Target: Universal stress protein family protein

Target sequence: MSVLVAYSNTTEGRAALQHGIRLAELEDIPVVAFDFDTPTTRDDRGIDPPHREGDDAGTVRWIGRRKDDPDAADELLDTSEEIGATTIVVGIRRRSAVGKLLLGSNAQRILLGADVPVLAVKADTHDH

Starting nanobody, numbered sequentially along the chain: EVQLVESGGGLVQAGGSLRLSCAASGFTVSKYSMDWYRQAPGKQRVVVASIFPSGIILYSNSVKGRFTISRDNAKNTVYLQMNSLKPEDTAVYYCAAKERVGFDRDALRYWGQGTQVTVSS

The predicted pose of the binder on its target:
């Protein structure tokens, strides 16, 4: 059992990570962050954590992508299945006054392909 | 025929170490999700370490930093190195294997017979 975070170095990606860490703490299960921005060739798929707070002494298992978009989203879904993720956490942006949500292509593919709950974390890009 | 045979359990003092082995036959360990579970008396069986075909390794928070899972593909064997053992680690330890079958949540999980680990204070 684990929480899988669809991470990117954006406001919504960081919000997804923070929420994923909290969810994993509440459930006492591992958290894995799949970084769409960082490729890897390592045998264990690992990457160094992005330079950010909220990750503390190996609390988060960071992995990189081996495939480019759009195949990277399918790679995340394969990872979810492999590691037995119980929840996938994605970030989405709220467009302003029109109330329309902006779903990136990775988030859209994840929502369509996931067979576990997907938790969408809204982030307000105006607040940074 | 799929078989998993655990070995290496025993009695050890707190702070000590043990290495568990899981010899597999009937399948290739690098193509399966390989797990170590433990079951303490009166408790549910819980996963403590996993190694996946992709090479991703996960640990439960209770063993992270003390236990190390690894595999030797040439011997078709999975190991659990257990260091800094505590009385709370006392349990029957089971090796388990699961074939990945797409989105099918009913994939078969195979179990070994278990090996007893007892940590005295």
């Amino acid at each position: 059992m684990s929480v899988l975070v669809a991470y990117s170095n954006t406001t919504e990606g960081r919000a997804a990570l923070q929420h994923g860490i909290r969810l994993a703490e509440l459930e006492d299960i591992p958290v894995v962050a799949f970084d769409f921005d960082t490729p890897t060739t390592r045998d264990d798929r690992g990457i160094d954590p992005p330079h950010r707070e909220g990750d503390d002494a190996g609390t988060v298992r960071w992995i990189g992508r081996r495939k480019d978009d759009p195949d990277a989203a399918d790679e995340l879904l394969d990872t979810s299945e492999e590691i037995g993720a119980t929840t996938i956490v994605v970030g989405i942006r709220r467009r302003s006054a029109v109330g329309k949500l902006l779903l990136g292509s990775n988030a859209q593919r994840i929502l369509l392909g996931a067979d576990v709950p997907v938790l969408a974390v809204k982030a307000d890009t105006h607040d940074h | 025929e799929v078989q998993l045979v655990e070995s290496g359990g025993g009695l050890v003092q707190a702070g000590g170490s043990l290495r568990l082995s899981c010899a597999a036959s009937g399948f290739t360990v690098s193509k399966y999700s390989m797990d170590w579970y433990r079951q303490a008396p009166g408790k549910q069986r819980v996963v403590v370490a996993s190694i996946f075909p992709s090479g991703i390794i996960l640990y439960s928070n209770s063993v992270k930093g003390r236990f190390t899972i690894s595999r030797d593909n040439a011997k078709n064997t999975v190991y659990l190195q257990m260091n800094s053992l505590k009385p709370e680690d006392t349990a029957v330890y089971y090796c388990a294997a699961k074939e990945r079958v797409g989105f099918d949540r009913d994939a078969l999980r195979y179990w070994g017979q278990g090996t007893q680990v007892t940590v005295s204070s």

All structures and binding outcomes described here are computed predictions, and none has been measured.

## Variant 1

In the binder's CDR2, Phe52 rests against target Glu82 and Ile83, while Gly55 grazes target Asp43 and Asp44. What does F52M/G55V do?

Result: The variant scores far below the starting design, with no reliable binding pose. Flexible methionine may replace the flat ring poorly, or valine may strain a turn suited to glycine.

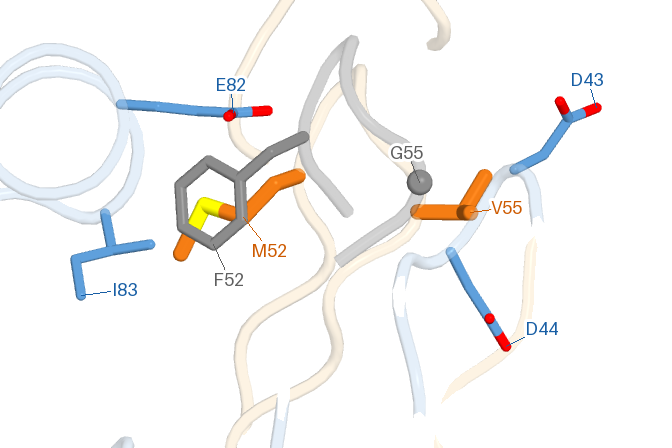
F52M/G55V near target Asp43, Asp44, Glu82 and Ile83, with old side chains gray, new ones orange and target residues blue. Here and below, any dashes link polar atoms that lie close in one sampled model; the text goes by what most predictions agree on, which may be fewer bonds.

## Variant 2

Binder Ser33, in CDR1, only brushes target Glu82, as binder Ile57 does target Arg61. How does S33I/I57L fare?

Result: It underperforms heavily in silico and cannot be placed with confidence. Such light contacts do not explain the drop, though either replacement could alter loop shape.

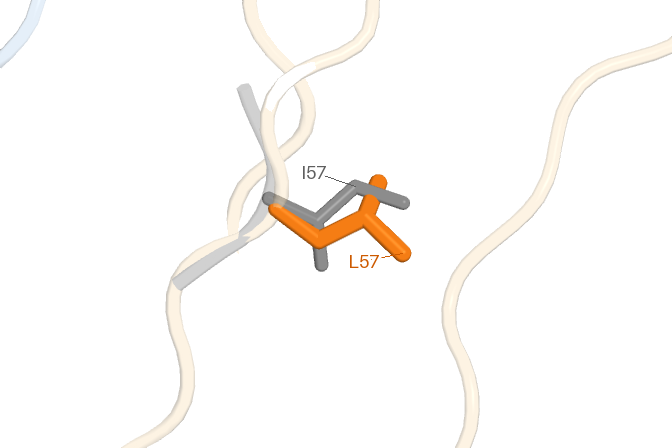
I57L on the binder, with no target residue close enough to draw.

## Variant 3

Binder Ser54 hydrogen-bonds to target Glu82 through both backbone and side chain, and Gly102 in CDR3 skims target Glu81. What follows from S54R/G102R?

Result: Predicted binding is much worse, and the pose becomes uncertain. Although arginine complements acidic surfaces in charge, it may be too large for either site.

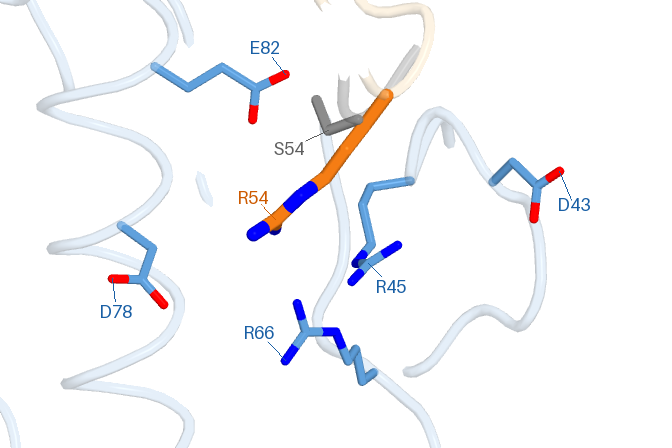
S54R among target Asp43, Arg45, Arg66, Asp78 and Glu82.

## Variant 4

Binder Ile56 nestles against target Arg45, Ile63 and Ile83, while binder Gly102 lies at the edge of target Glu81. What is the effect of I56L/G102N?

Result: The pair is computed to be strongly unfavorable, leaving no dependable pose. Leucine keeps the hydrophobicity but moves the branch point, so shape may matter here; asparagine could equally be disturbing CDR3.

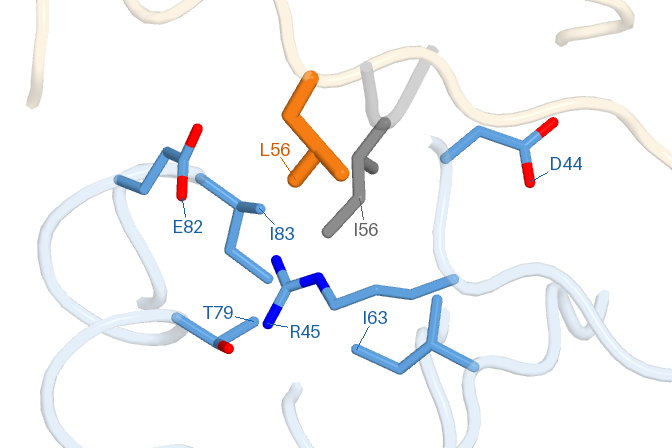
I56L beside target Arg45, Ile63, Thr79 and Ile83.

## Variant 5

S54K/I56R puts positive charges at the binder's hydrogen-bonding site for target Glu82 and its packing site for Arg45, Ile63 and Ile83. How does it compare?

Result: It scores far below the current lead, and no clear pose emerges. Lysine lacks serine's hydroxyl, and arginine probably sits badly between two target isoleucines and another arginine.

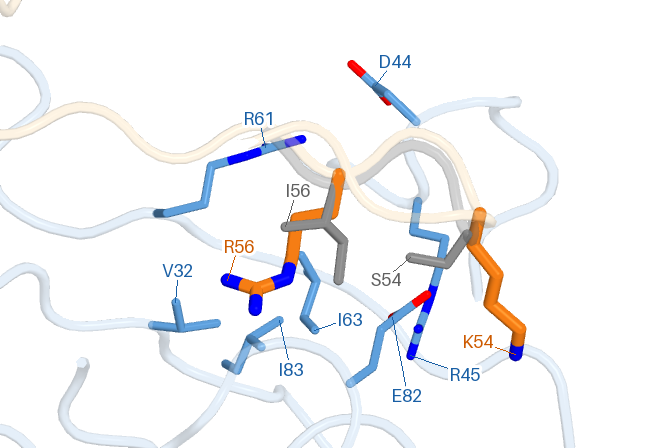
S54K/I56R overlaid near target Arg45, Arg61, Ile63, Glu82 and Ile83.

## Variant 6

Binder Leu58 lies against target Val32 and Arg61, both in strands, and binder Gly55 just reaches target Asp43 and Asp44. What happens with G55N/L58H?

Result: The variant is predicted to bind far worse, with its placement unresolved. Polar histidine may suit the valine contact poorly, or the loop may depend on glycine's flexibility.

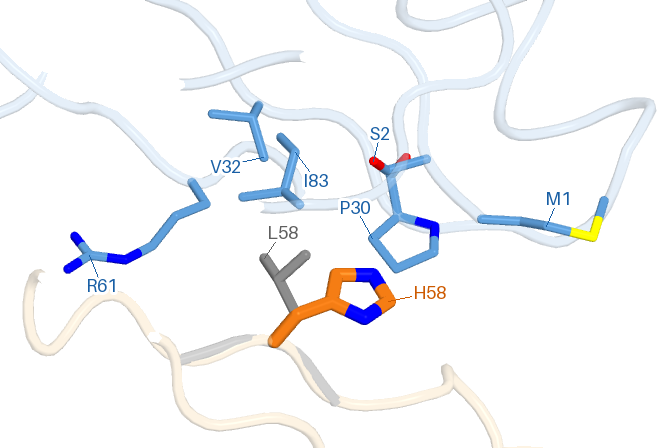
L58H overlaid near target Pro30, Val32, Arg61 and Ile83.

## Variant 7

Binder Arg100 forms salt bridges with target Asp78 and Glu81, hydrogen-bonds to the Asp78 backbone and leans on Glu82. Binder Arg105 has no consistent partner. What does R100E/R105S bring?

Result: In silico it underperforms by a wide margin and yields no trustworthy pose. The pair removes two positive charges and adds a negative one beside an acidic stretch of the target, so repulsion is plausible.

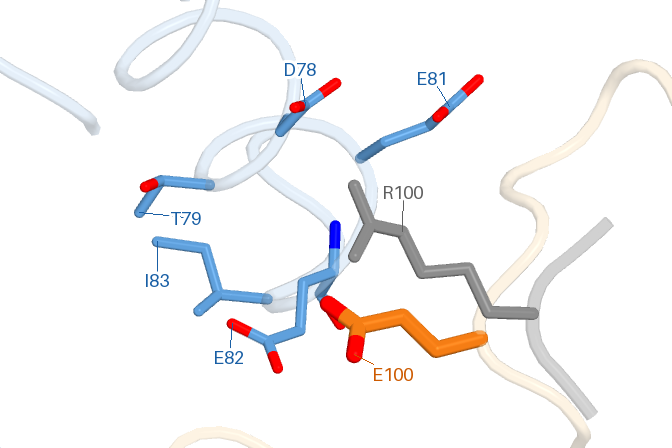
R100E overlaid near target Asp78, Glu81 and Glu82.

## Variant 8

Binder Phe103 touches target Asp115 and makes a backbone hydrogen bond to Glu81, while binder Leu108 has no lasting contact. Where does F103R/L108P land?

Result: It scores above the starting design and becomes the current lead. Arg103 still lies against target Asp115 and adds a salt bridge to it, although the Glu81 bond is not seen in this model. A cation probably suits the carboxylate better than a phenyl ring does. Pro108 makes no regular contact but may contribute through loop shape.

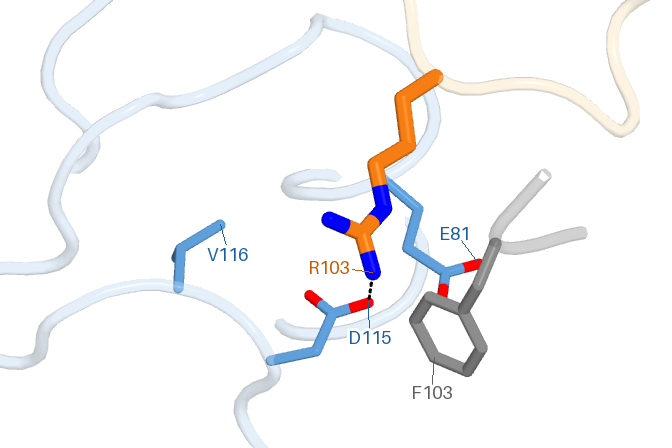
F103R with target Glu81, Asp115 and Val116.

## Variant 9

In the current lead, binder Arg100 no longer holds a steady contact with the target, and Val101 has none either. What comes of R100K/V101S?

Result: The pair is computed to be favorable and is carried forward. Neither new residue engages the target consistently, so contacts do not explain the gain. Lysine preserves the positive charge, and serine may suit an exposed position better than valine.

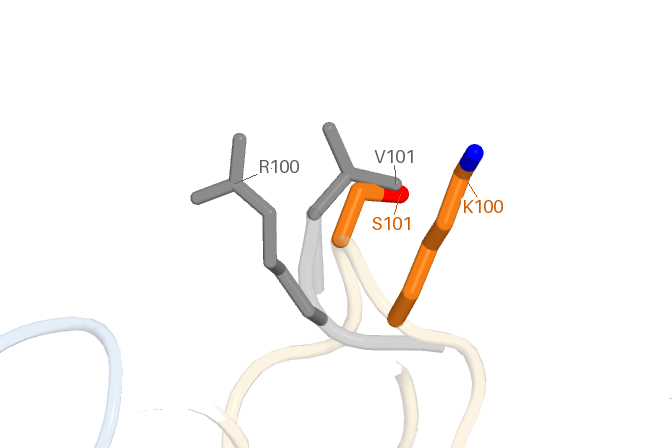
R100K/V101S on the binder, with no target residue near enough to show.

## Variant 10

Binder Ile57 lightly touches target Arg61. Binder Arg105 now rests on target Gly84 and forms a salt bridge with Asp115. How does I57D/R105P perform?

Result: It outperforms the current lead in silico, and both replacements are kept. Asp57 gains a salt bridge to target Arg61, while Pro105 gives up the arginine's contacts. The new charge pair may outweigh the lost one, and proline may also stiffen CDR3.

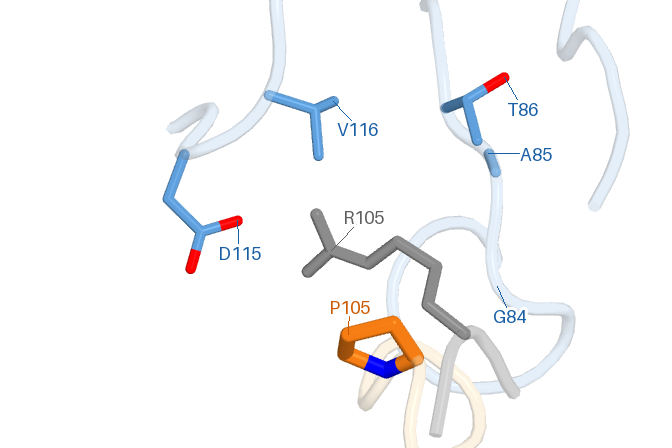
R105P near target Gly84, Ala85, Asp115 and Val116.

## Variant 11

Binder Pro53 sits against target Glu82, and binder Leu58 now meets target Pro30 and Val32. What does P53K/L58V change?

Result: Binding is predicted to be far worse, and the model settles on no pose. Losing proline may loosen CDR2, while valine may be too short to reach leucine's partners.

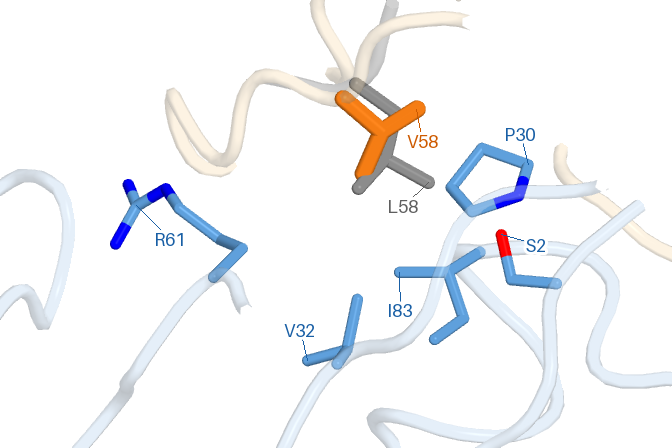
L58V beside target Pro30, Val32, Arg61 and Ile83.

## Variant 12

Binder Phe52 covers target Glu82 and Ile83, and binder Leu58 contacts target Pro30 and Val32. How do the rings introduced by F52H/L58Y fare?

Result: This variant scores far below the current lead, without a credible pose. Histidine offers less nonpolar surface than phenylalanine, and tyrosine may overfill leucine's space.

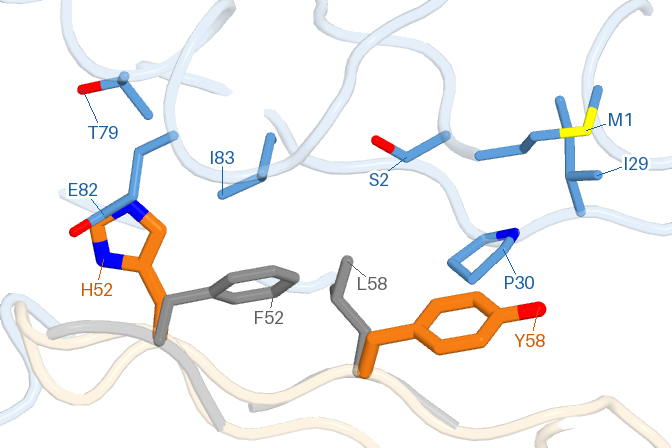
F52H/L58Y overlaid near target Ile29, Pro30, Glu82 and Ile83.

## Variant 13

Binder Ile56 presses on target Ile63 and Ile83, while binder Ser101 grazes target Glu81. What is the outcome of I56V/S101P?

Result: The combination is computed to be highly unfavorable. Val56 only brushes its target neighbors, including both isoleucines. Pro101 gains contact with target Glu82, but binder Arg103 loses its packing against Glu81. A looser hydrophobic fit, a shifted CDR3 or both could be responsible.

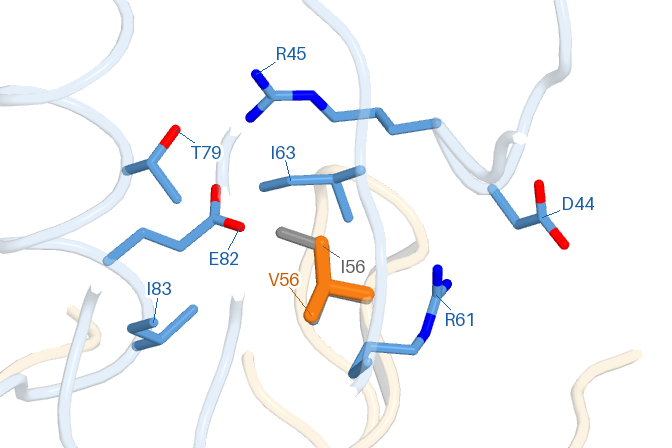
I56V among target Asp44, Arg45, Arg61, Ile63 and Ile83.

## Variant 14

Binder Ser54 bonds to target Glu82, and binder Ile56 fits against target Ile63 and Ile83. What if they change together in S54Y/I56N?

Result: The variant falls far below the current lead in score and has no convincing pose. Tyrosine probably holds its hydroxyl too far out to mimic serine, and asparagine brings a polar amide to a nonpolar patch.

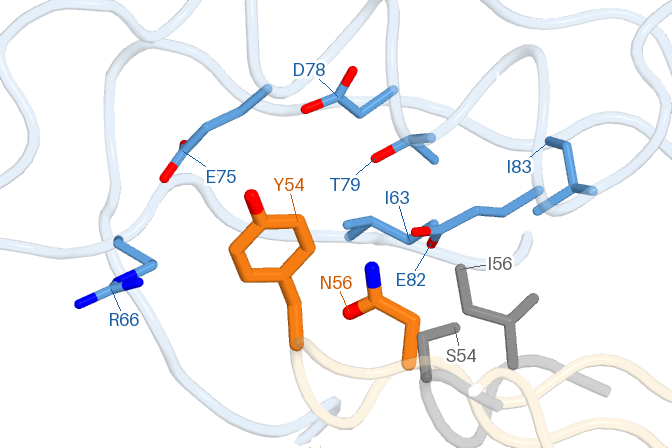
S54Y/I56N near target Ile63, Arg66, Asp78, Glu82 and Ile83.

## Variant 15

P53T/I56A alters the binder proline resting on target Glu82 and the binder isoleucine touching Ile63 and Ile83. How does the prediction respond?

Result: Much worse binding is predicted, and the binder's position is uncertain. Alanine likely leaves a gap at the hydrophobic patch, while threonine lacks proline's restraint on the backbone.

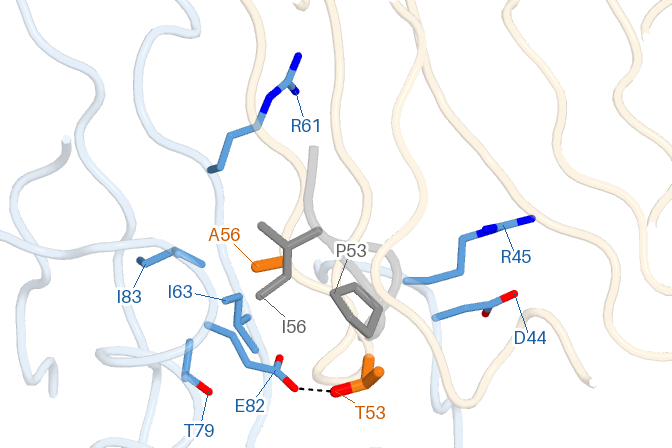
P53T/I56A with target Arg45, Ile63, Glu82 and Ile83.

## Variant 16

Binder Phe52 and Pro53 both lie on target Glu82, with Phe52 also reaching Ile83. What does F52I/P53H do there?

Result: It greatly underperforms the current lead in silico. Ile52 and His53 keep the same target partners, yet binder Ser54 loses its backbone hydrogen bond to Glu82. This suggests that the original pair helps position the loop for that bond.

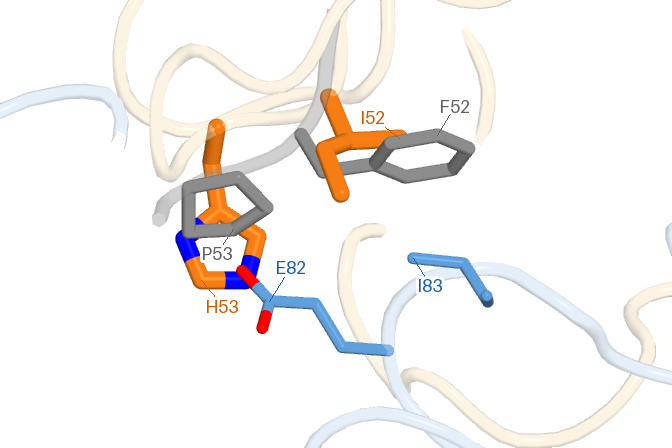
F52I/P53H against target Glu82 and Ile83.

## Variant 17

Binder Ser54 hydrogen-bonds to target Glu82, and its neighbor Gly55 skims target Asp43, Asp44 and Arg61. How does S54A/G55I turn out?

Result: It is computed to be very unfavorable, with no reliable pose. Alanine cannot make serine's side-chain bond, and isoleucine may crowd or distort the turn.

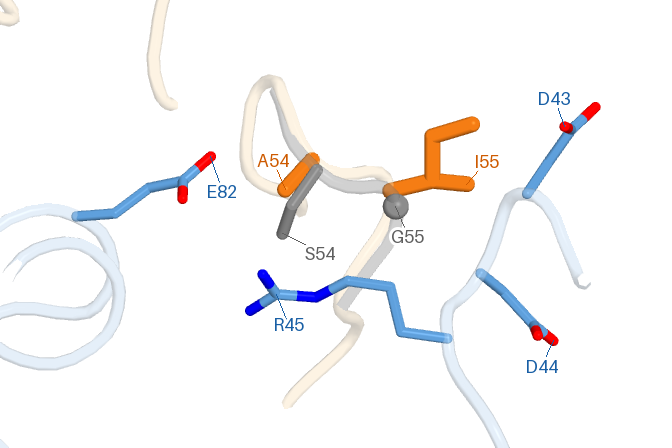
S54A/G55I near target Asp43, Asp44, Arg45 and Glu82.

## What the predictions favor

The best design is variant 10, which carries I57D/R100K/V101S/F103R/R105P/L108P. It scores far above the starting nanobody, and its interface is modelled with confidence.

Final sequence: EVQLVESGGGLVQAGGSLRLSCAASGFTVSKYSMDWYRQAPGKQRVVVASIFPSGIDLYSNSVKGRFTISRDNAKNTVYLQMNSLKPEDTAVYYCAAKEKSGRDPDAPRYWGQGTQVTVSS

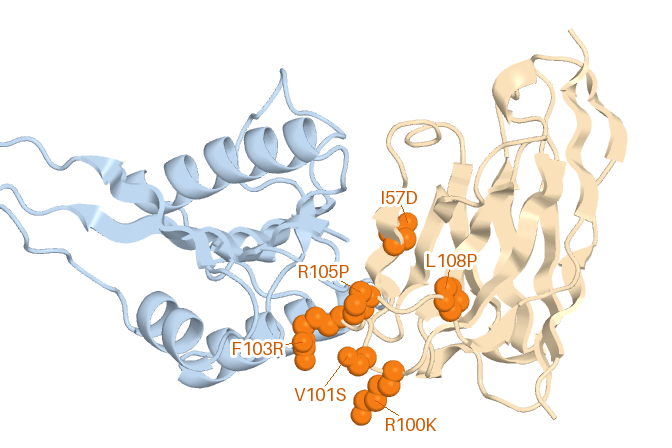
The whole final complex, with the target pale blue, the binder pale orange and side chains that differ from the start as orange spheres.

The predictions favor an interface built on the binder's CDR2. Aromatic Phe52 and rigid Pro53 lie on the target helix at Glu82, with Phe52 extending to Ile83, and small Ser54 hydrogen-bonds to Glu82. Binder position 55 stays glycine. Aliphatic Ile56 meets target Ile63 and Ile83, and binder Leu58 meets target Pro30 and Val32. In the binder framework, the untested Asn61 and Lys64 add hydrogen bonds, the first to target Asp28 and the second to the backbone of Gly58 and Thr59.

Around this core, the favored designs match charges: binder Asp57 faces target Arg61, and binder Arg103 pairs with target Asp115 while bonding backbone to backbone with Glu81. Each arrives alongside a CDR3 proline, so neither earns sole credit.

The predictions argue against an acidic residue at binder position 100, bulk at 54 or 55, shorter or polar side chains at 56 or 58, and replacing Phe52 or Pro53. Because replacements come in pairs, individual blame is uncertain, but every variant that alters positions 52 to 56 or 58 scores far lower, even when the chemistry changes little.